Q: The target is a putative DNA-binding protein of the MmcQ/YjbR family, from Lactobacillaceae.

Target sequence: MHRQELIDLVKLTTHSFEDYPFNTAHRQDKIIWTVMRRVTNQKIIALIFEKNDALMIDLKLTPDHGEIMRQRQGVYPGYHMNKTHWNNIIVNDTDLSKTELINMIKESDRLTS

Starting nanobody, numbered sequentially along the chain: QVQLQESGGGLVQAGGSLRLSCAASGSIDDIIEMGWYRQAPGKQREFVAISFAGEEEYAGSVKGRFTISRDNAKNTVYLQMNSLEPEDTAVYYCNVATPEEEYWGQGTQVTVSA

A: All structures and outcomes here come from computation, not from experiment.

Q: What happens with D to S at position 30 and A to G at position 97?

A: The variant comes out ahead in the prediction and becomes the reference. In CDR1, S30 gives up salt bridges with the target's R27 and K30, while CDR3 position 97 only grazes target H80 either way. Binder E33 trades a hydrogen bond to M81's backbone for one to H80. These contacts don't readily explain the gain.

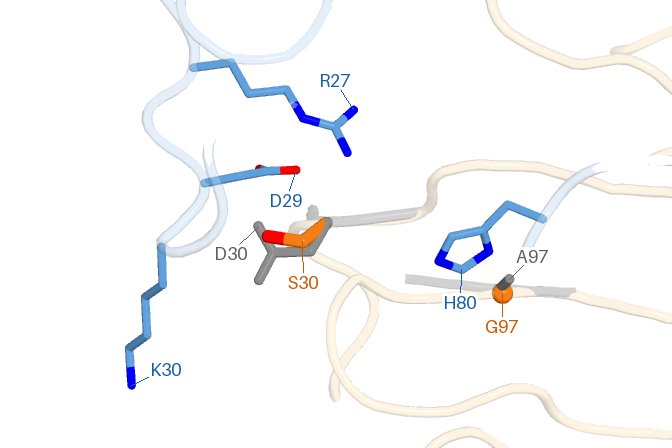
Positions 30 (D to S) and 97 (A to G) near target R27, K30 and H80, with old side chains gray, new ones orange and target residues blue. Each close-up shows one of several predicted models, with close polar atoms joined by dashes; the text goes by what most predictions agree on, which may be fewer bonds.

Q: And S to G at position 30, F to N at 52, E to L at 100 and E to R at 101?

A: Computed binding drops sharply, and no reliable pose emerges. In CDR2, F52 lies against the target's F22, I44, L47, H80 and M81. Small, polar asparagine probably suits that greasy patch poorly, though the other mutations may contribute.

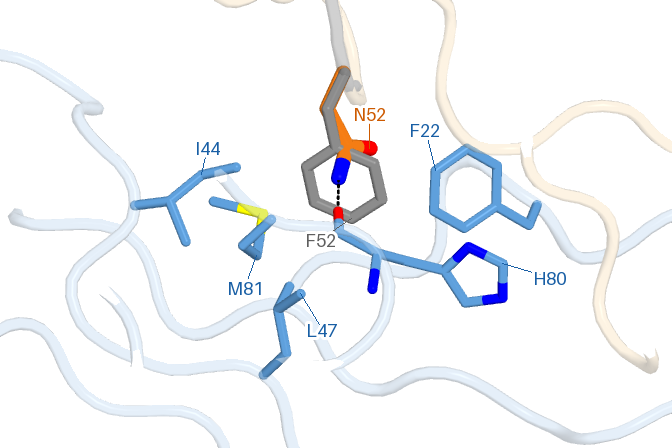
F to N at position 52, with target F22, I44, L47 and M81.

Q: What about F to I at position 52 with A to E at 53?

A: The pair is predicted to be neutral, so the reference stays. I52 keeps only target M81, but E53 reaches P21, F22 and I44 and forms a salt bridge with R37, albeit near the like-charged D19. Gains and losses may cancel.

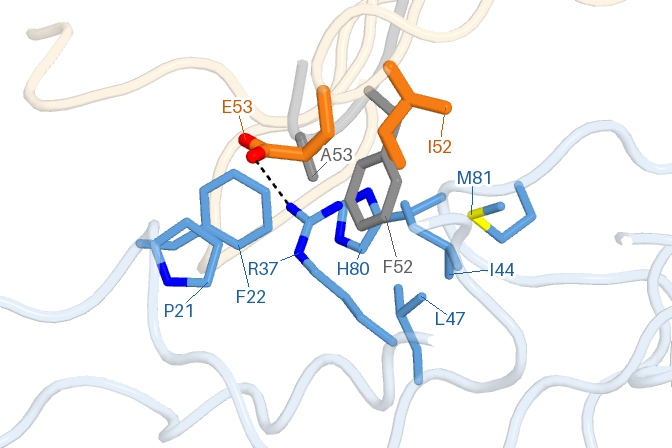
F to I at 52 and A to E at 53, with target F22, R37 and M81.

Q: How do A to I at position 53 and E to L at 55 fare?

A: They underperform in silico. I53 touches target P21 and F22 but lacks alanine's backbone hydrogen bond to R37. L55 still meets I44, yet loses glutamate's salt bridge with R37 and hydrogen bond to I44's backbone. This CDR2 stretch seems to need polar links.

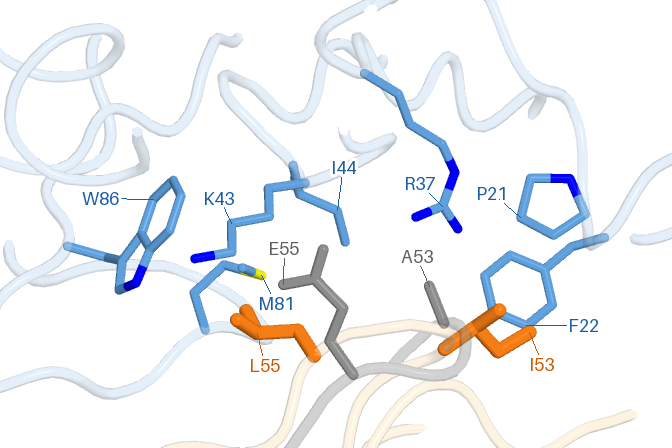
A to I at 53 and E to L at 55, with target P21, R37 and I44.

Q: What follows from E to T at position 57 and E to R at 102?

A: The variant is predicted to bind far worse and finds no dependable pose. E57, in CDR2, pairs with target K60 and hydrogen-bonds to N82 and W86. E102, in CDR3, pairs with K83. Threonine is short and uncharged, and arginine could repel the lysine, so either might be responsible.

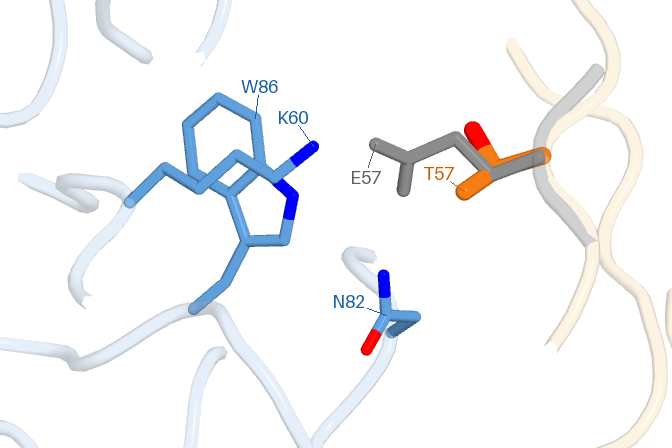
E to T at 57, overlaid on the reference pose, with target K60, N82 and W86.

Q: Suppose F to Y at position 52 accompanies E to R at 102?

A: The prediction puts it far behind, with no trustworthy placement. Tyrosine brings a hydroxyl to a largely hydrophobic patch, but the charge reversal facing target K83 recurs and could suffice by itself.

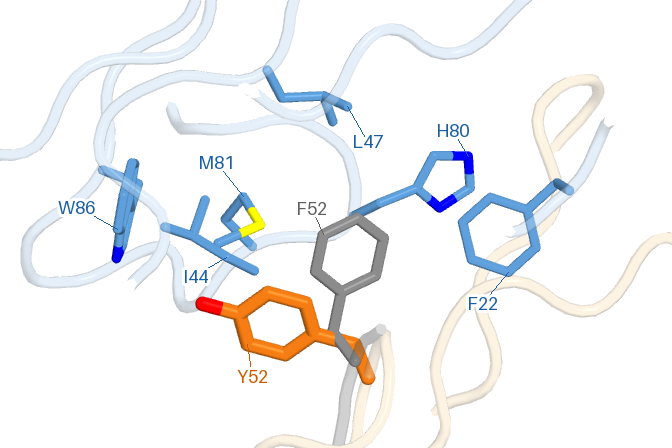
F to Y at 52, overlaid on the reference pose, with target F22, I44 and M81.

Q: And E to Y at position 33 with E to A at 102?

A: This is predicted to be strongly deleterious, leaving the pose unresolved. CDR1's E33 hydrogen-bonds to target H80, which tyrosine might crowd. Alanine cannot reproduce E102's salt bridge with K83 or its hydrogen bond to H80's backbone.

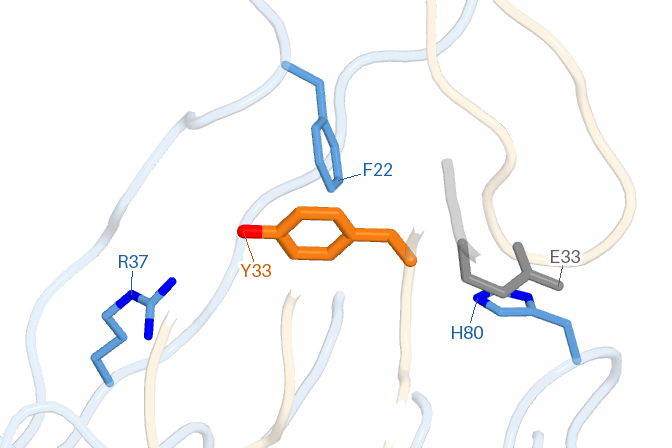
E to Y at 33, with target F22, R37 and H80.

Q: What do P to S at position 99 and E to Y at 100 do?

A: Computed binding goes up, making this the reference. Proline rests against target D29, whereas serine hydrogen-bonds to D29 and W33 and touches the target's I31. Y100 keeps the backbone bond to Y79 and lays its ring against target I31 and K51. CDR3 plausibly fits more closely, though the credit can't be divided.

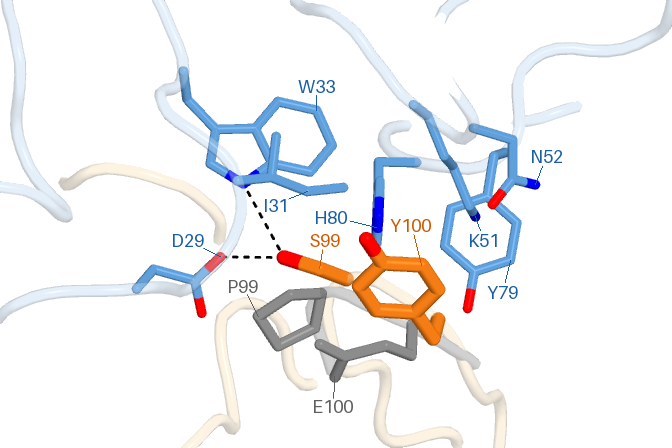
P to S at 99 and E to Y at 100, with target D29, I31, W33 and K51.

Q: How about E to Q at position 101 and E to G at 102?

A: The variant underperforms badly in silico. E101's backbone bond to target Y79 disappears, as does E102's light touch on Y79 and K83, and binder S99 and Y100 let go of K51. Lost negative charge or glycine's flexibility may unsettle the loop.

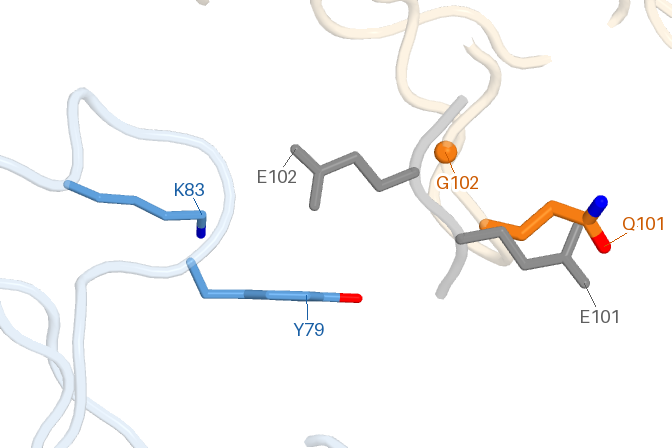
E to Q at 101 and E to G at 102, with target Y79 and K83.

Q: Take E to F at position 33, E to M at 57, Y to F at 100 and E to Y at 102.

A: Predicted binding falls steeply, without a credible pose. F33 cannot hydrogen-bond to target H80 as glutamate does, and M57 has no charge for K60. With CDR3 also altered, no single cause can be assigned.

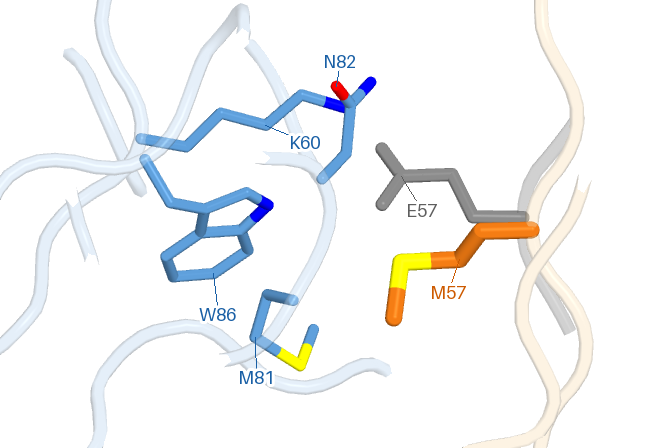
E to M at 57, overlaid on the reference pose, with target K60, N82 and W86.

Q: What of I to R at position 32 and T to S at 98?

A: They come out far behind in the prediction, and the placement is uncertain. CDR1's I32 nestles against target F22, W33 and H80, where burying a charge is probably costly. Serine could in principle keep T98's backbone bond to H80, making arginine the likelier cause.

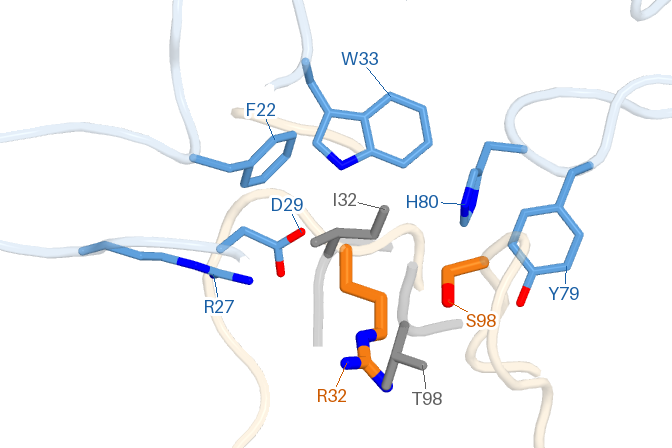
I to R at 32 and T to S at 98, overlaid on the reference pose, with target F22, W33 and H80.

Q: And S to K at position 30, I to N at 31, A to L at 53 and S to T at 99?

A: The variant is predicted to bind much worse. Binder positions 30 and 31 lose their backbone bonds to target R27. L53 gains hydrophobic contacts but drops the bond to R37, and T99 touches F22 instead of bonding to target D29, W33 and K51. The added packing apparently cannot compensate.

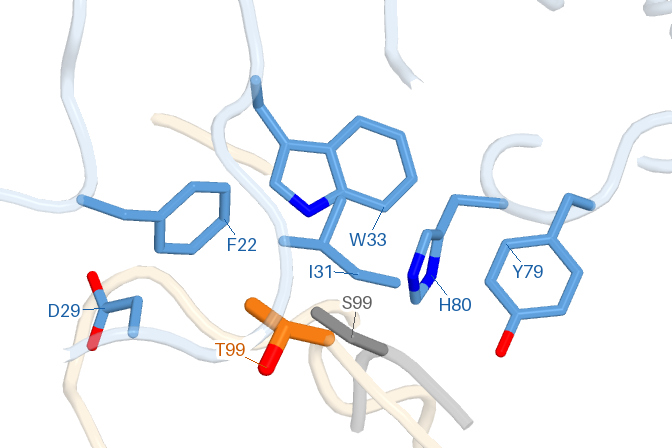
S to T at 99, with target F22, D29 and W33.

Q: What comes of I to M at position 32 with E to S at 33?

A: Computed binding is essentially unchanged, and neither mutation is kept. Methionine covers target F22, W33 and H80 as isoleucine does. Serine still hydrogen-bonds to H80, though not to M81's backbone, suggesting that position 33 can do without a charge.

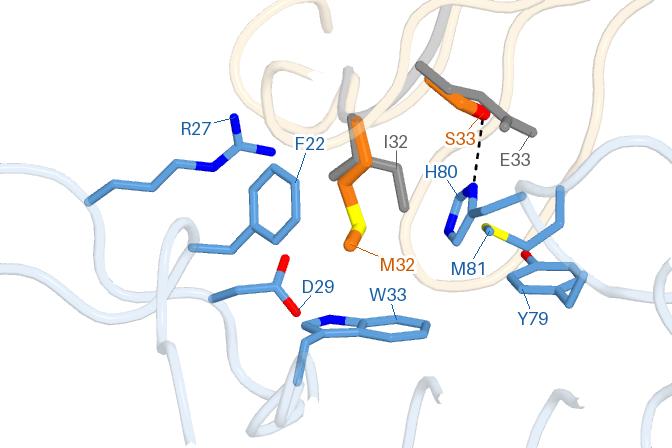
I to M at 32 and E to S at 33, with target F22, W33 and H80.

Q: And I to K at position 31 with E to H at 33?

A: These draw level with the reference in silico and are not retained. Binder K31 keeps the bond to target R27, which uses its backbone rather than its side chain. H33 preserves the hydrogen bond to H80, again suggesting that several polar residues can serve.

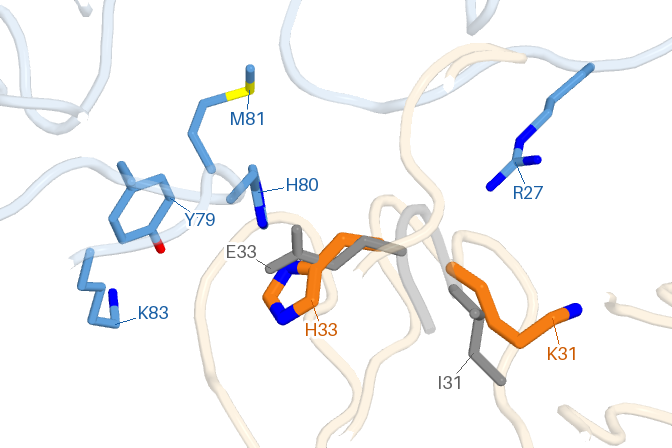
I to K at 31 and E to H at 33, with target R27 and H80.

Q: What about I to M at position 32, E to L at 56, S to M at 99 and Y to D at 100?

A: This variant outperforms the reference in silico and replaces it. M32 keeps isoleucine's partners, and position 56 in CDR2 stays clear of the target. M99 exchanges serine's hydrogen bonds for packing against target F22, K30 and W33, while D100 gives up tyrosine's contacts for a backbone bond to K51. Binder D29 now pairs with R27, and framework Y37 engages K83. Methionine's reach from position 99 may help, but it isn't isolated.

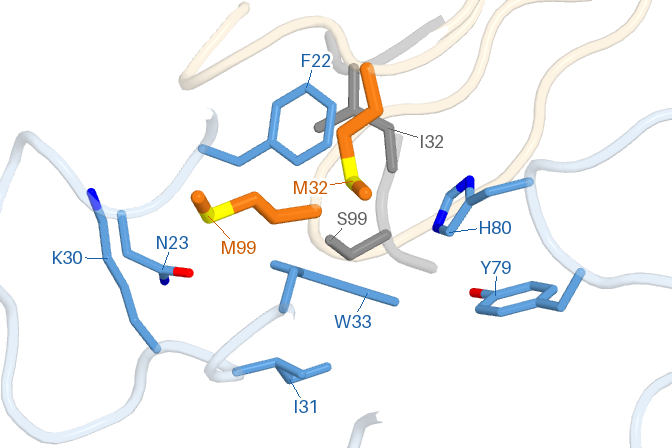
I to M at 32 and S to M at 99, with target F22, K30 and W33.

Q: How do G to D at position 97 and T to Y at 98 turn out?

A: They are predicted to be highly deleterious. D97 gains a salt bridge with target K83, but Y98 loses the backbone bond to H80, and binder M99 leaves F22. The larger side chains may displace CDR3.

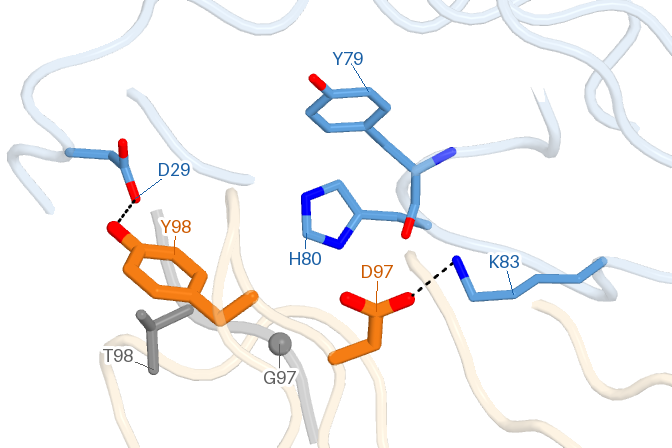
G to D at 97 and T to Y at 98, with target H80 and K83.

Q: Consider M to E at position 32, F to W at 52, E to Y at 55 and E to W at 57.

A: Computed binding goes down heavily, and no convincing pose remains. E32 would put charge against target F22 and W33. The large rings could crowd CDR2, and they remove the acids that pair with target R37 and K60.

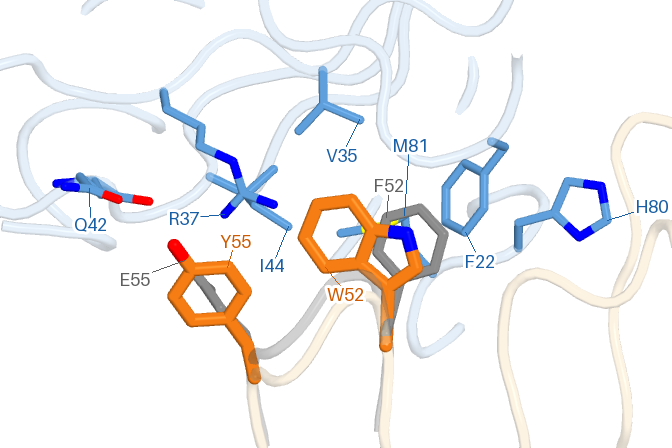
F to W at 52 and E to Y at 55, overlaid on the reference pose, with target F22, R37 and I44.

Q: And S to D at position 30, F to L at 52, E to Q at 55 and E to M at 102?

A: The prediction leaves it far behind. D30 regains salt bridges with target R27 and K30, but L52 misses I44 and L47. Q55 keeps the bond to I44's backbone without the R37 salt bridge, and M102 loses H80 and K83. Those losses seem to outweigh the recovery.

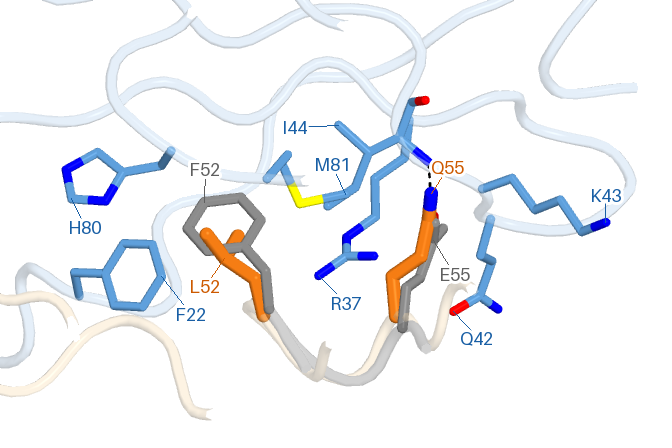
F to L at 52 and E to Q at 55, with target F22, R37 and I44.

Q: Which design is best overall?

A: The reference carrying S30, M32, L56, G97, M99 and D100. It is predicted to bind far better than the start, with a confidently modelled interface.

Its sequence: QVQLQESGGGLVQAGGSLRLSCAASGSIDSIMEMGWYRQAPGKQREFVAISFAGELEYAGSVKGRFTISRDNAKNTVYLQMNSLEPEDTAVYYCNVGTMDEEYWGQGTQVTVSA

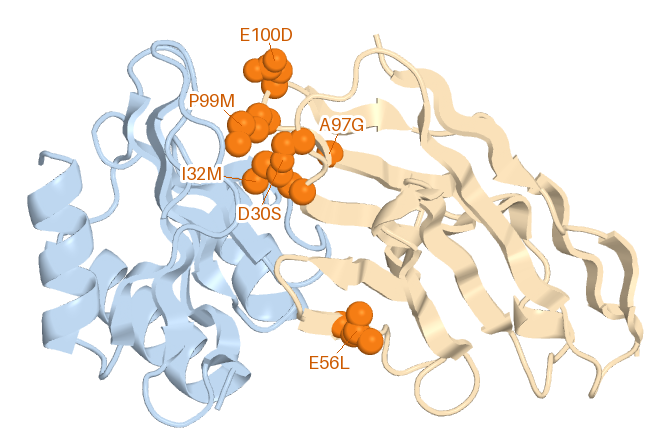
The final complex, with the target pale blue, the binder pale orange and side chains that differ from the start as orange spheres.

Q: What does this target want from a binder?

A: The predictions favor hydrophobic side chains against the target's F22, W33, I44, L47 and M81, supplied by isoleucine or methionine at binder position 32, phenylalanine at 52 and methionine at 99. Around them, they favor glutamates at 55, 57 and 102, facing target R37, K60 and K83. Target H80 suits a hydrogen-bonding side chain at 33 and the backbone of T98, with a small residue at 97.

They disfavor charge at 32, bulk at 97 and 98, and loss of those glutamates. Every variant replacing E102 falls far behind in the prediction, but mutations always come in combination, so each preference for a single position remains an inference.